# Mutating a minibinder against a DUF1273 family protein

The target was a DUF1273 family protein from Eubacteriales.

Target sequence: MEKACSGFGHRTVFGNIELAVQACVIQAIEMGCTVFYTGAMGEFDSVFISAVRAAKRRYPALGLRLICVKPYLTNEMNTHKAQYDALYDDVLVPEELMGLHYKRAIPARNRWMVDRSDMVIGYVIRQTGGAYAAVQYARTQGKVVCPVIASDQ

Starting binder sequence: NESRYSQKDRSDWALFKDLAAQAKSGEEKAWFAEKIAELEALWNAGDVEGFRRKLNIALVRSLDF

Here is the predicted structure of the unmutated complex.
């Protein structure tokens, strides 16, 4: 059974998180995760995506997959297909979200990702917002949480 | 230094340059020009891991336009 890891973090990052994110991705791999989910928005997600792509390159035999999870269909997914294909192994909109009001789609997308994850990597410096809510949900669901703490370096 | 870069690195790099050529606003053009200059410096210096990291981040951020 494939294990999965999701990344959630604020759209703006203060300080350097690269080594901390890398360490959490390695911990997920050591736990047996082969699937990595991202919402693909903002600075944390860009670092998370970069770390997973580096791991895919370093461990090609593990068959690691990076999946972008969108809350709803957008024209961007078609007009920017080359970028999506370059970055991700798959881009999907969970069918469970199709009937939701658009204002509730992003929180529901985050819960969908947590529900399908064994581990969550989280960069949360404020006790508000989508990343905070997603990580709190993960804790209430008993998921392993790897917190990312920025360094001064 | 070219021997250290994979075909994936080259295709990602080509894609980013193609996106830069499609930039429409002065703000977009300036952002792409800045990133291309940074990436070219890393490529020429042979900083393969720095190049990959910066390019990955820039590709993700280009979707924000």
């Amino acid at each position: 059974m494939e294990k999965a890891c999701s990344g959630f973090g604020h759209r703006t990052v203060f300080g350097n998180i690269e080594l901390a994110v890398q360490a959490c991705v390695i911990q997920a791999i050591e736990m047996g995760c082969t699937v990595f989910y991202t919402g693909a928005m903002g600075e944390f997600d860009s670092v998370f995506i970069s770390a997973v792509r580096a791991a895919k390159r370093r461990y090609p035999a593990l068959g690691l997959r990076l999946i972008c999870v969108k809350p709803y269909l957008t024209n961007e997914m078609n007009t920017h297909k080359a970028q999506y294909d370059a970055l991700y192994d798959d881009v999907l909109v969970p069918e469970e979200l199709m009937g939701l009001h658009y204002k509730r789609a992003i929180p529901a997308r985050n819960r969908w990702m947590v529900d399908r994850s064994d581990m969550v990597i989280g960069y949360v410096i404020r006790q508000t917002g989508g990343a905070y809510a997603a990580v709190q949900y993960a804790r209430t669901q008993g998921k392993v949480v790897c917190p990312v703490i920025a360094s001064d370096q | 230094n070219e021997s250290r870069y994979s075909q994936k690195d080259r295709s990602d790099w080509a894609l980013f340059k193609d996106l830069a050529a499609q930039a429409k606003s002065g703000e977009e053009k300036a952002w792409f020009a800045e990133k291309i200059a940074e990436l070219e410096a890393l490529w020429n210096a042979g900083d393969v891991e720095g190049f990959r990291r910066k390019l990955n981040i820039a590709l993700v951020r280009s979707l924000d336009f």

All structures and outcomes described here were predicted by computation, and none was tested experimentally.

## 1. D12→L

Binder D12, in helix 1, formed a salt bridge with target R53. Carrying D12→L, the binder was predicted to be about unchanged in binding, so the starting design remained the incumbent. Leucine rested against target A86, and elsewhere binder K54 paired with target E18. The new contacts may have offset the lost bridge.

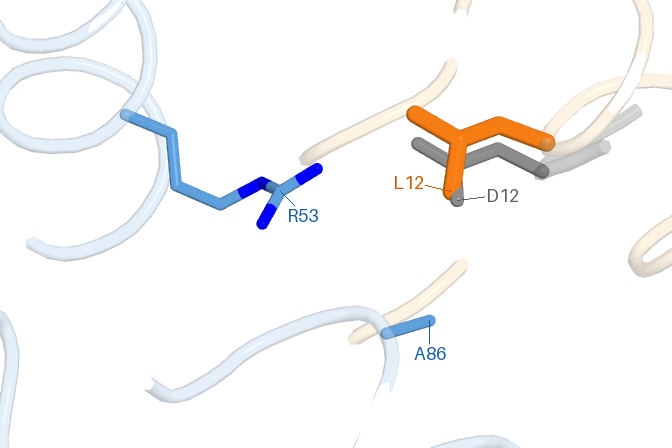
D12→L near target R53 and A86, with the old side chain gray, the new one orange and target residues blue. These views use one predicted model apiece and draw its polar contacts as dashes; the text counts only contacts that most of the models share.

## 2. D12→Q

This mutation replaced the same partner of target R53 with a neutral amide. Its predicted effect on affinity was detrimental, and it was dropped. No reliable bound arrangement emerged. Glutamine perhaps offered neither the charge of aspartate nor the nonpolar surface of leucine.

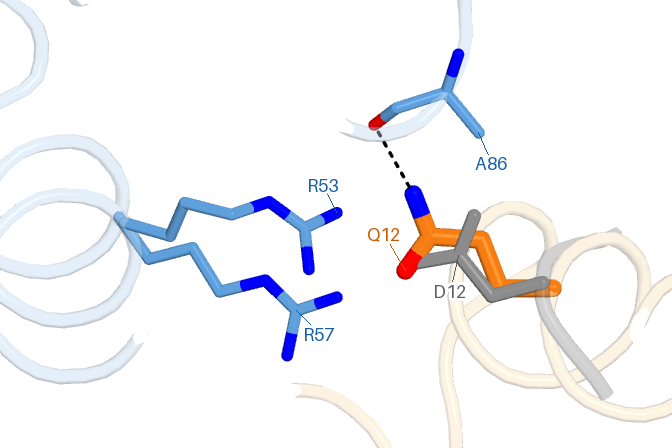
D12→Q with target R53, R57 and A86.

## 3. K8→T/D12→Q

Binder K8 hydrogen-bonded to the backbone of target A86 and lay near the like-charged target R53, the partner of binder D12. In terms of predicted binding, K8→T/D12→Q was a step backward from the incumbent. The binder could not be placed with confidence, so removing the nearby positive charge apparently did not rescue the glutamine.

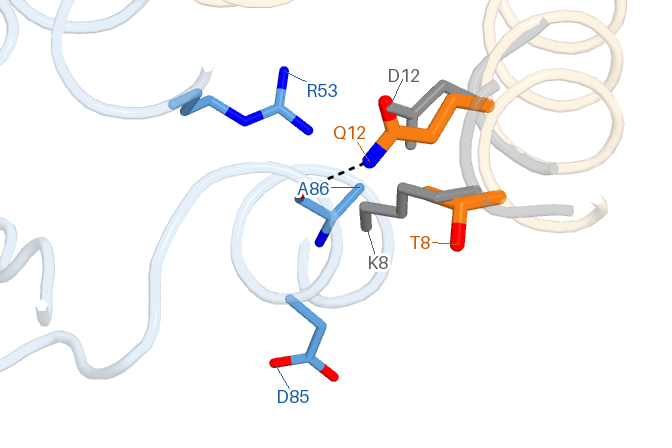
K8→T/D12→Q with target R53, D85 and A86.

## 4. V60→D

Binder V60, in helix 3, nestled against target S46, I49 and L87. What V60→D produced was weaker predicted binding, and valine stayed. The modelled complex was uncertain, but burying a carboxylate in this largely nonpolar patch would probably strip away its water without compensation.

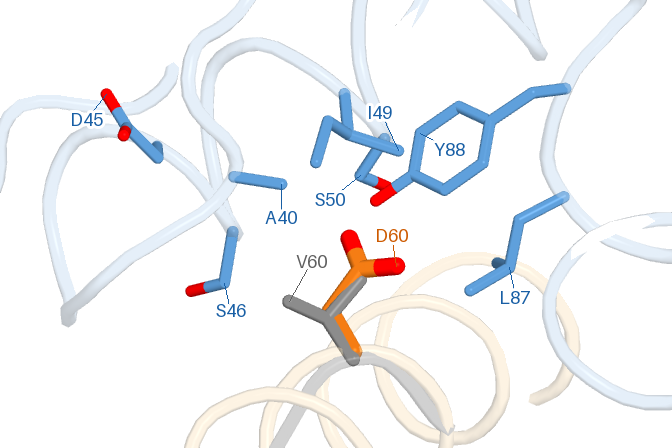
V60→D, laid onto the earlier design's pose, with target residues including S46, I49 and L87.

## 5. D12→E

This candidate lengthened the acid that paired with target R53 by one methylene. Next to the incumbent, the D12→E variant was predicted to bind better, and it became the new incumbent. The salt bridge persisted and no new contact appeared. The longer side chain may simply have reached the arginine with less strain.

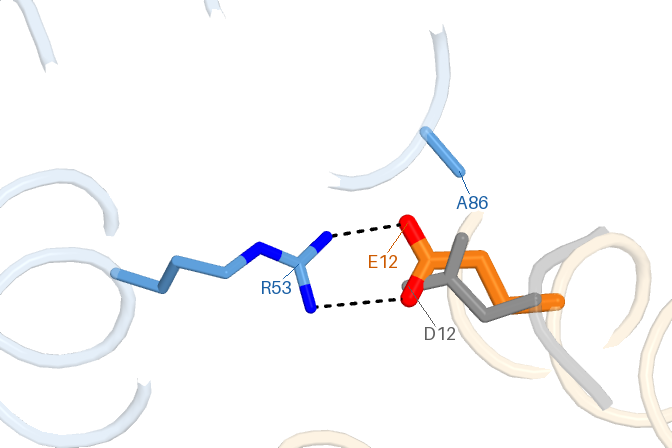
D12→E with target R53 and A86.

## 6. R52→E

Binder R52, in helix 3, lay against target R57 despite their shared positive charge. Carrying R52→E, the binder was predicted to be severely impaired relative to the incumbent. No dependable pose was available to explain the loss. Charge alone would have favored glutamate, which suggested that the arginine contributed packing or supported the binder's own structure.

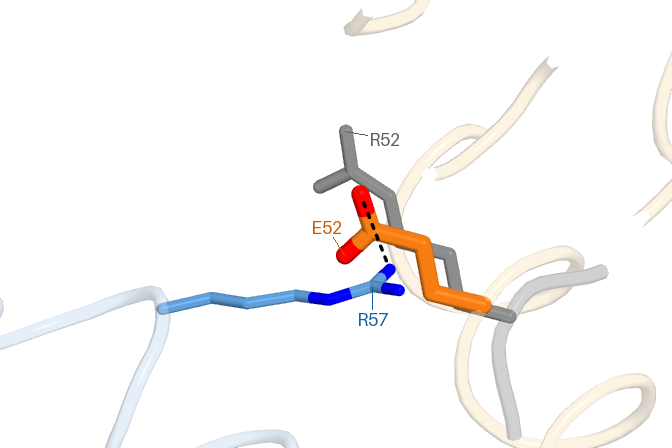
R52→E with target R57.

## 7. G50→A/V60→E

In helix 3, binder G50 had no persistent target contact, while V60 touched target S46, I49 and L87. The expected effect of G50→A/V60→E on affinity was strongly detrimental, and neither mutation was kept. The binding geometry was unresolved. An acid in the nonpolar patch was again a plausible cause, although the alanine could have contributed.

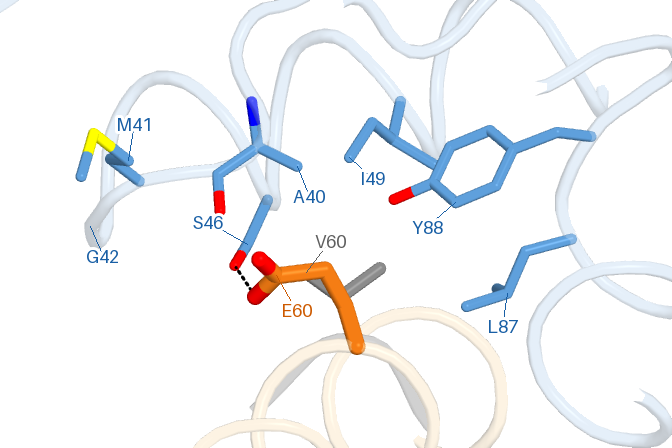
V60→E with target residues including S46, I49, L87 and Y88.

## 8. N56→D

Binder N56, in helix 3, packed against and hydrogen-bonded to target S50 and R53. In terms of computed binding, N56→D was a large improvement over the incumbent, and it was carried forward.

Aspartate kept the packing and the hydrogen bond to target S50 while forming salt bridges with target R53 and R57. Binder D9 lost its own bridge to target R57. The gain probably came from placing a negative charge between the arginines with almost no change in side-chain shape.

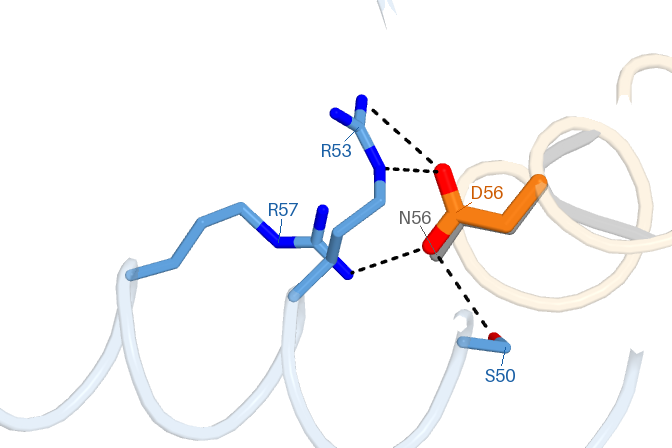
N56→D with target S50, R53 and R57.

## 9. R52→I/D64→N

Binder R52 leaned on target R57, and binder D64, near the C terminus, only grazed target G42. What R52→I/D64→N produced was much weaker predicted binding, so the incumbent stood.

Isoleucine scarcely reached target R57, and asparagine brushed target A40 and M41. The binder shifted, and its D56 lost the hydrogen bond to target S50. Reduced packing at position 52 may have mattered, but the effects of the two mutations could not be separated.

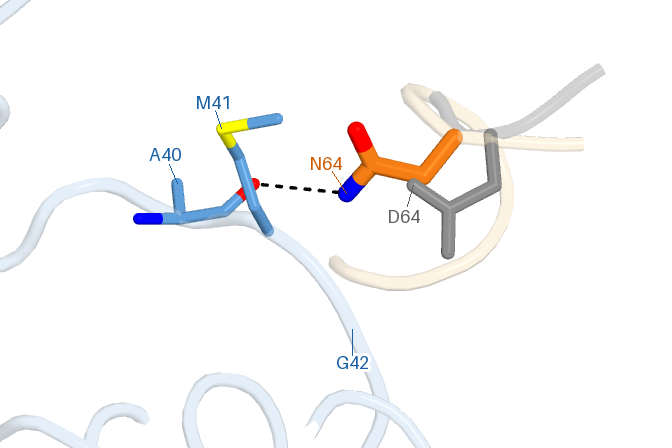
D64→N with target A40, M41 and G42.

## 10. R53→N

The binder's own R53, in helix 3, packed against target E18 in a salt bridge, and its backbone hydrogen-bonded to target S50. Next to the incumbent, the R53→N variant was predicted to bind about equally well, and it was not adopted.

Asparagine retained the backbone bond and hydrogen-bonded to target R57. Binder E49 also paired with that arginine, and binder I57 met target S50, while binder D56 lost its hydrogen bond to that serine. Gains and losses seemed to cancel.

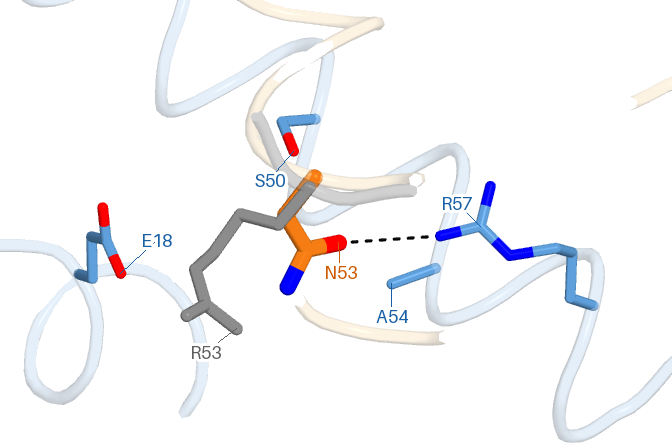
R53→N with target E18, S50, A54 and R57.

## 11. F32→H/R53→N

Binder F32, in helix 2, had no lasting contact with the target, while binder R53 still paired with target E18. Carrying F32→H/R53→N, the binder was improved in predicted binding and became the incumbent.

Binder N53 and E49 engaged target R57 as in the previous candidate. In helix 1, the L15 backbone gained a hydrogen bond to target Q83, and L19 reached target H80. Since R53→N alone had been neutral, histidine appeared to help, either by itself or in combination. It made no steady target contact, so any influence was presumably indirect.

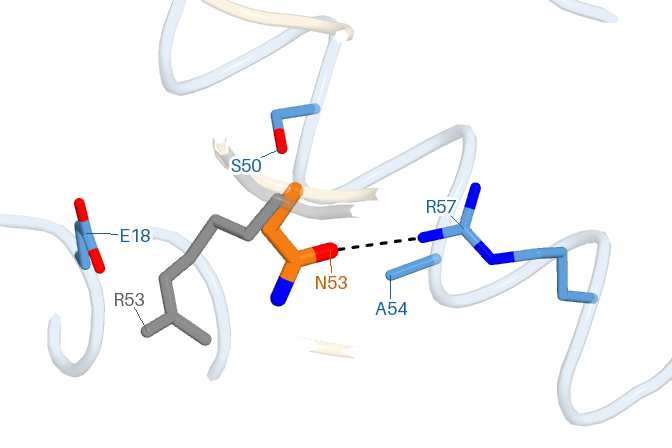
The R53→N mutation of this pair, with target E18, S50, A54 and R57.

## 12. L59→M

Binder L59, in helix 3, rested on target L87. Essentially no effect on affinity was expected from L59→M, and leucine was retained. Methionine touched target Q83 as well as L87. Its flexible nonpolar chain probably did the same job, with the extra contact adding little.

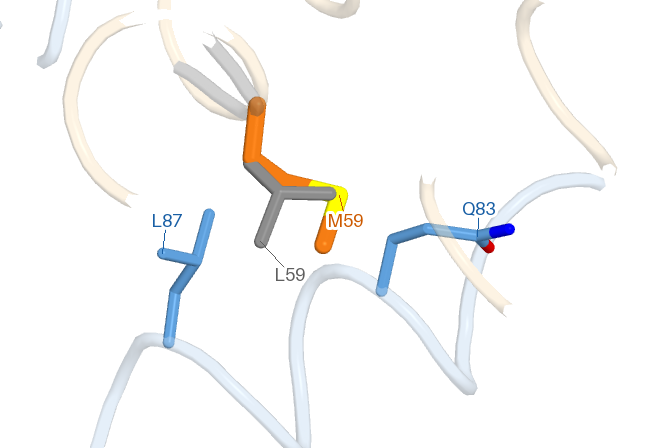
L59→M with target Q83 and L87.

## 13. I57→A

Binder I57, in helix 3, covered target S46, V47 and S50. In terms of predicted binding, I57→A was a long step backward from the incumbent. Alanine no longer held contact with this surface, and the bond from binder N53 to target R57 lapsed, as did the recently gained helix 1 contacts. The bulk of isoleucine likely helped to seat the whole binder.

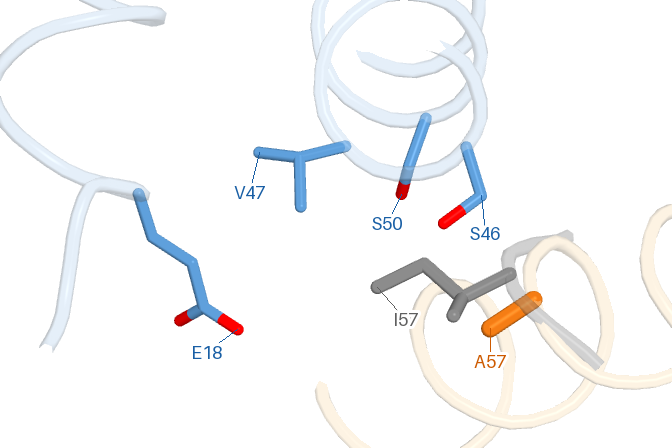
I57→A with target E18, S46, V47 and S50.

## 14. E49→K/D56→N

Binder E49 formed a salt bridge with target R57, and binder D56 bridged target R53 and R57. What E49→K/D56→N produced was far weaker modelled binding, and both acids were kept.

Lysine found no steady partner on the target, while asparagine hydrogen-bonded to target S50 and R53. Binder D9 regained its bridge to target R57, evidently without making up the loss. Removing negative charge opposite the arginines was the likely cause, consistent with candidate 8, though each mutation's share was unknown.

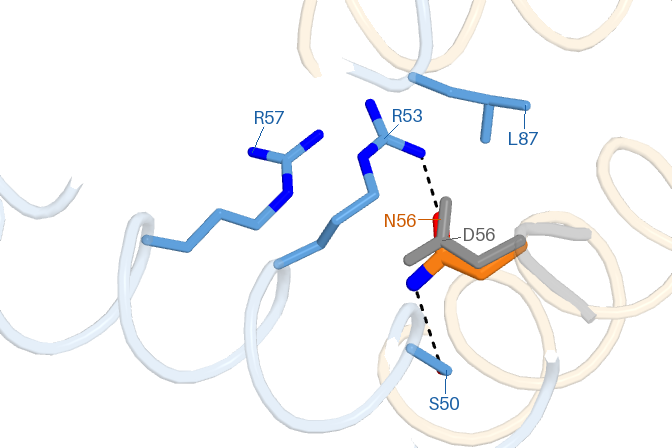
D56→N with target S50, R53, R57 and L87.

## 15. R52→W

This mutation put a large aromatic ring where binder R52 had lain against target R57. Next to the incumbent, the R52→W variant was predicted to bind far worse. Tryptophan made only glancing contact with target R57, binder E49 lost its salt bridge, and helix 1 lost contacts with target A86 and Q83. As with glutamate and isoleucine, the replacement seemed unable to reproduce the fit of the long, flexible arginine.

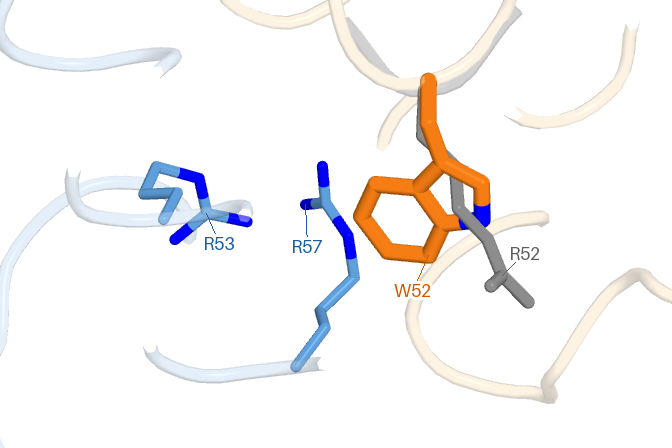
R52→W with target R53 and R57.

## 16. L15→H/D56→Y

Binder L15 sat against target A82 and Q83, while binder D56 touched target S50 and paired with target R53 and R57. Carrying L15→H/D56→Y, the binder was greatly impaired in predicted binding, and the incumbent remained. No trustworthy complex was obtained. Tyrosine removed a favorable charge and may have crowded the site, while histidine may have disturbed the packing of helix 1.

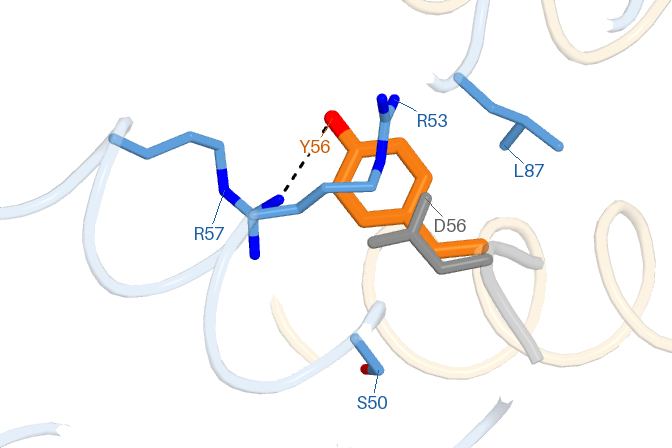
D56→Y with target S50, R53, R57 and L87.

## 17. L59→Y

This candidate placed an aromatic side chain where binder L59 met target L87. The predicted effect of L59→Y on affinity was strongly detrimental, and it was discarded. Tyrosine touched target Q83 and L87, as methionine had, but binder E12 lost its packing against target A86. The contacts explained little of so large a loss, although a rigid ring might have pushed helix 1 aside.

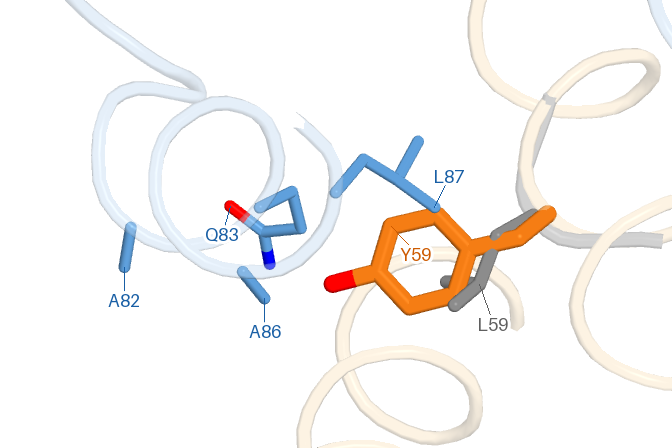
L59→Y with target A82, Q83, A86 and L87.

## The best design and what the target favored

The best design was candidate 11, which carried D12→E/F32→H/R53→N/N56→D. It was predicted to bind far better than the starting design, and its interface was modelled with confidence.

Final binder sequence: NESRYSQKDRSEWALFKDLAAQAKSGEEKAWHAEKIAELEALWNAGDVEGFRNKLDIALVRSLDF

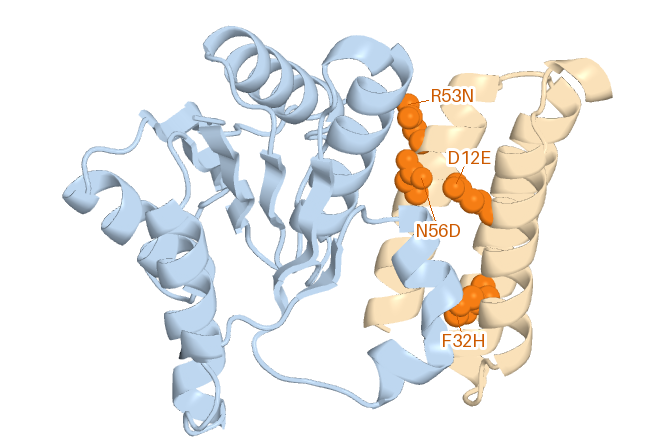
The whole final complex, with the target pale blue, the binder pale orange and the side chains that differ from the start as orange spheres.

The predictions favored a binder that met target R53 and R57 with acids: above all a compact aspartate at 56, together with glutamate at 12. Binder E49 and N53 also engaged target R57, and binder D64 paired with target R11, although none of these was shown to help on its own. Histidine at 32, which lacked target contacts, was favored alongside N53.

Beside these charges, the predictions favored aliphatic packing. Binder I57 and V60 covered the target surface around S46, and leucine or methionine at 59 met target L87. Binder L15, L19 and L63 lined the target helix from H80 to Y84, though their individual contributions were not isolated.

The changes to avoid, on these predictions, were an acid at 60, truncation at 57, tyrosine at 59, glutamine at 12 and loss of the charge at 56. Binder R52 was best left alone despite its positive neighbor, since every candidate that replaced it was predicted to bind far more weakly.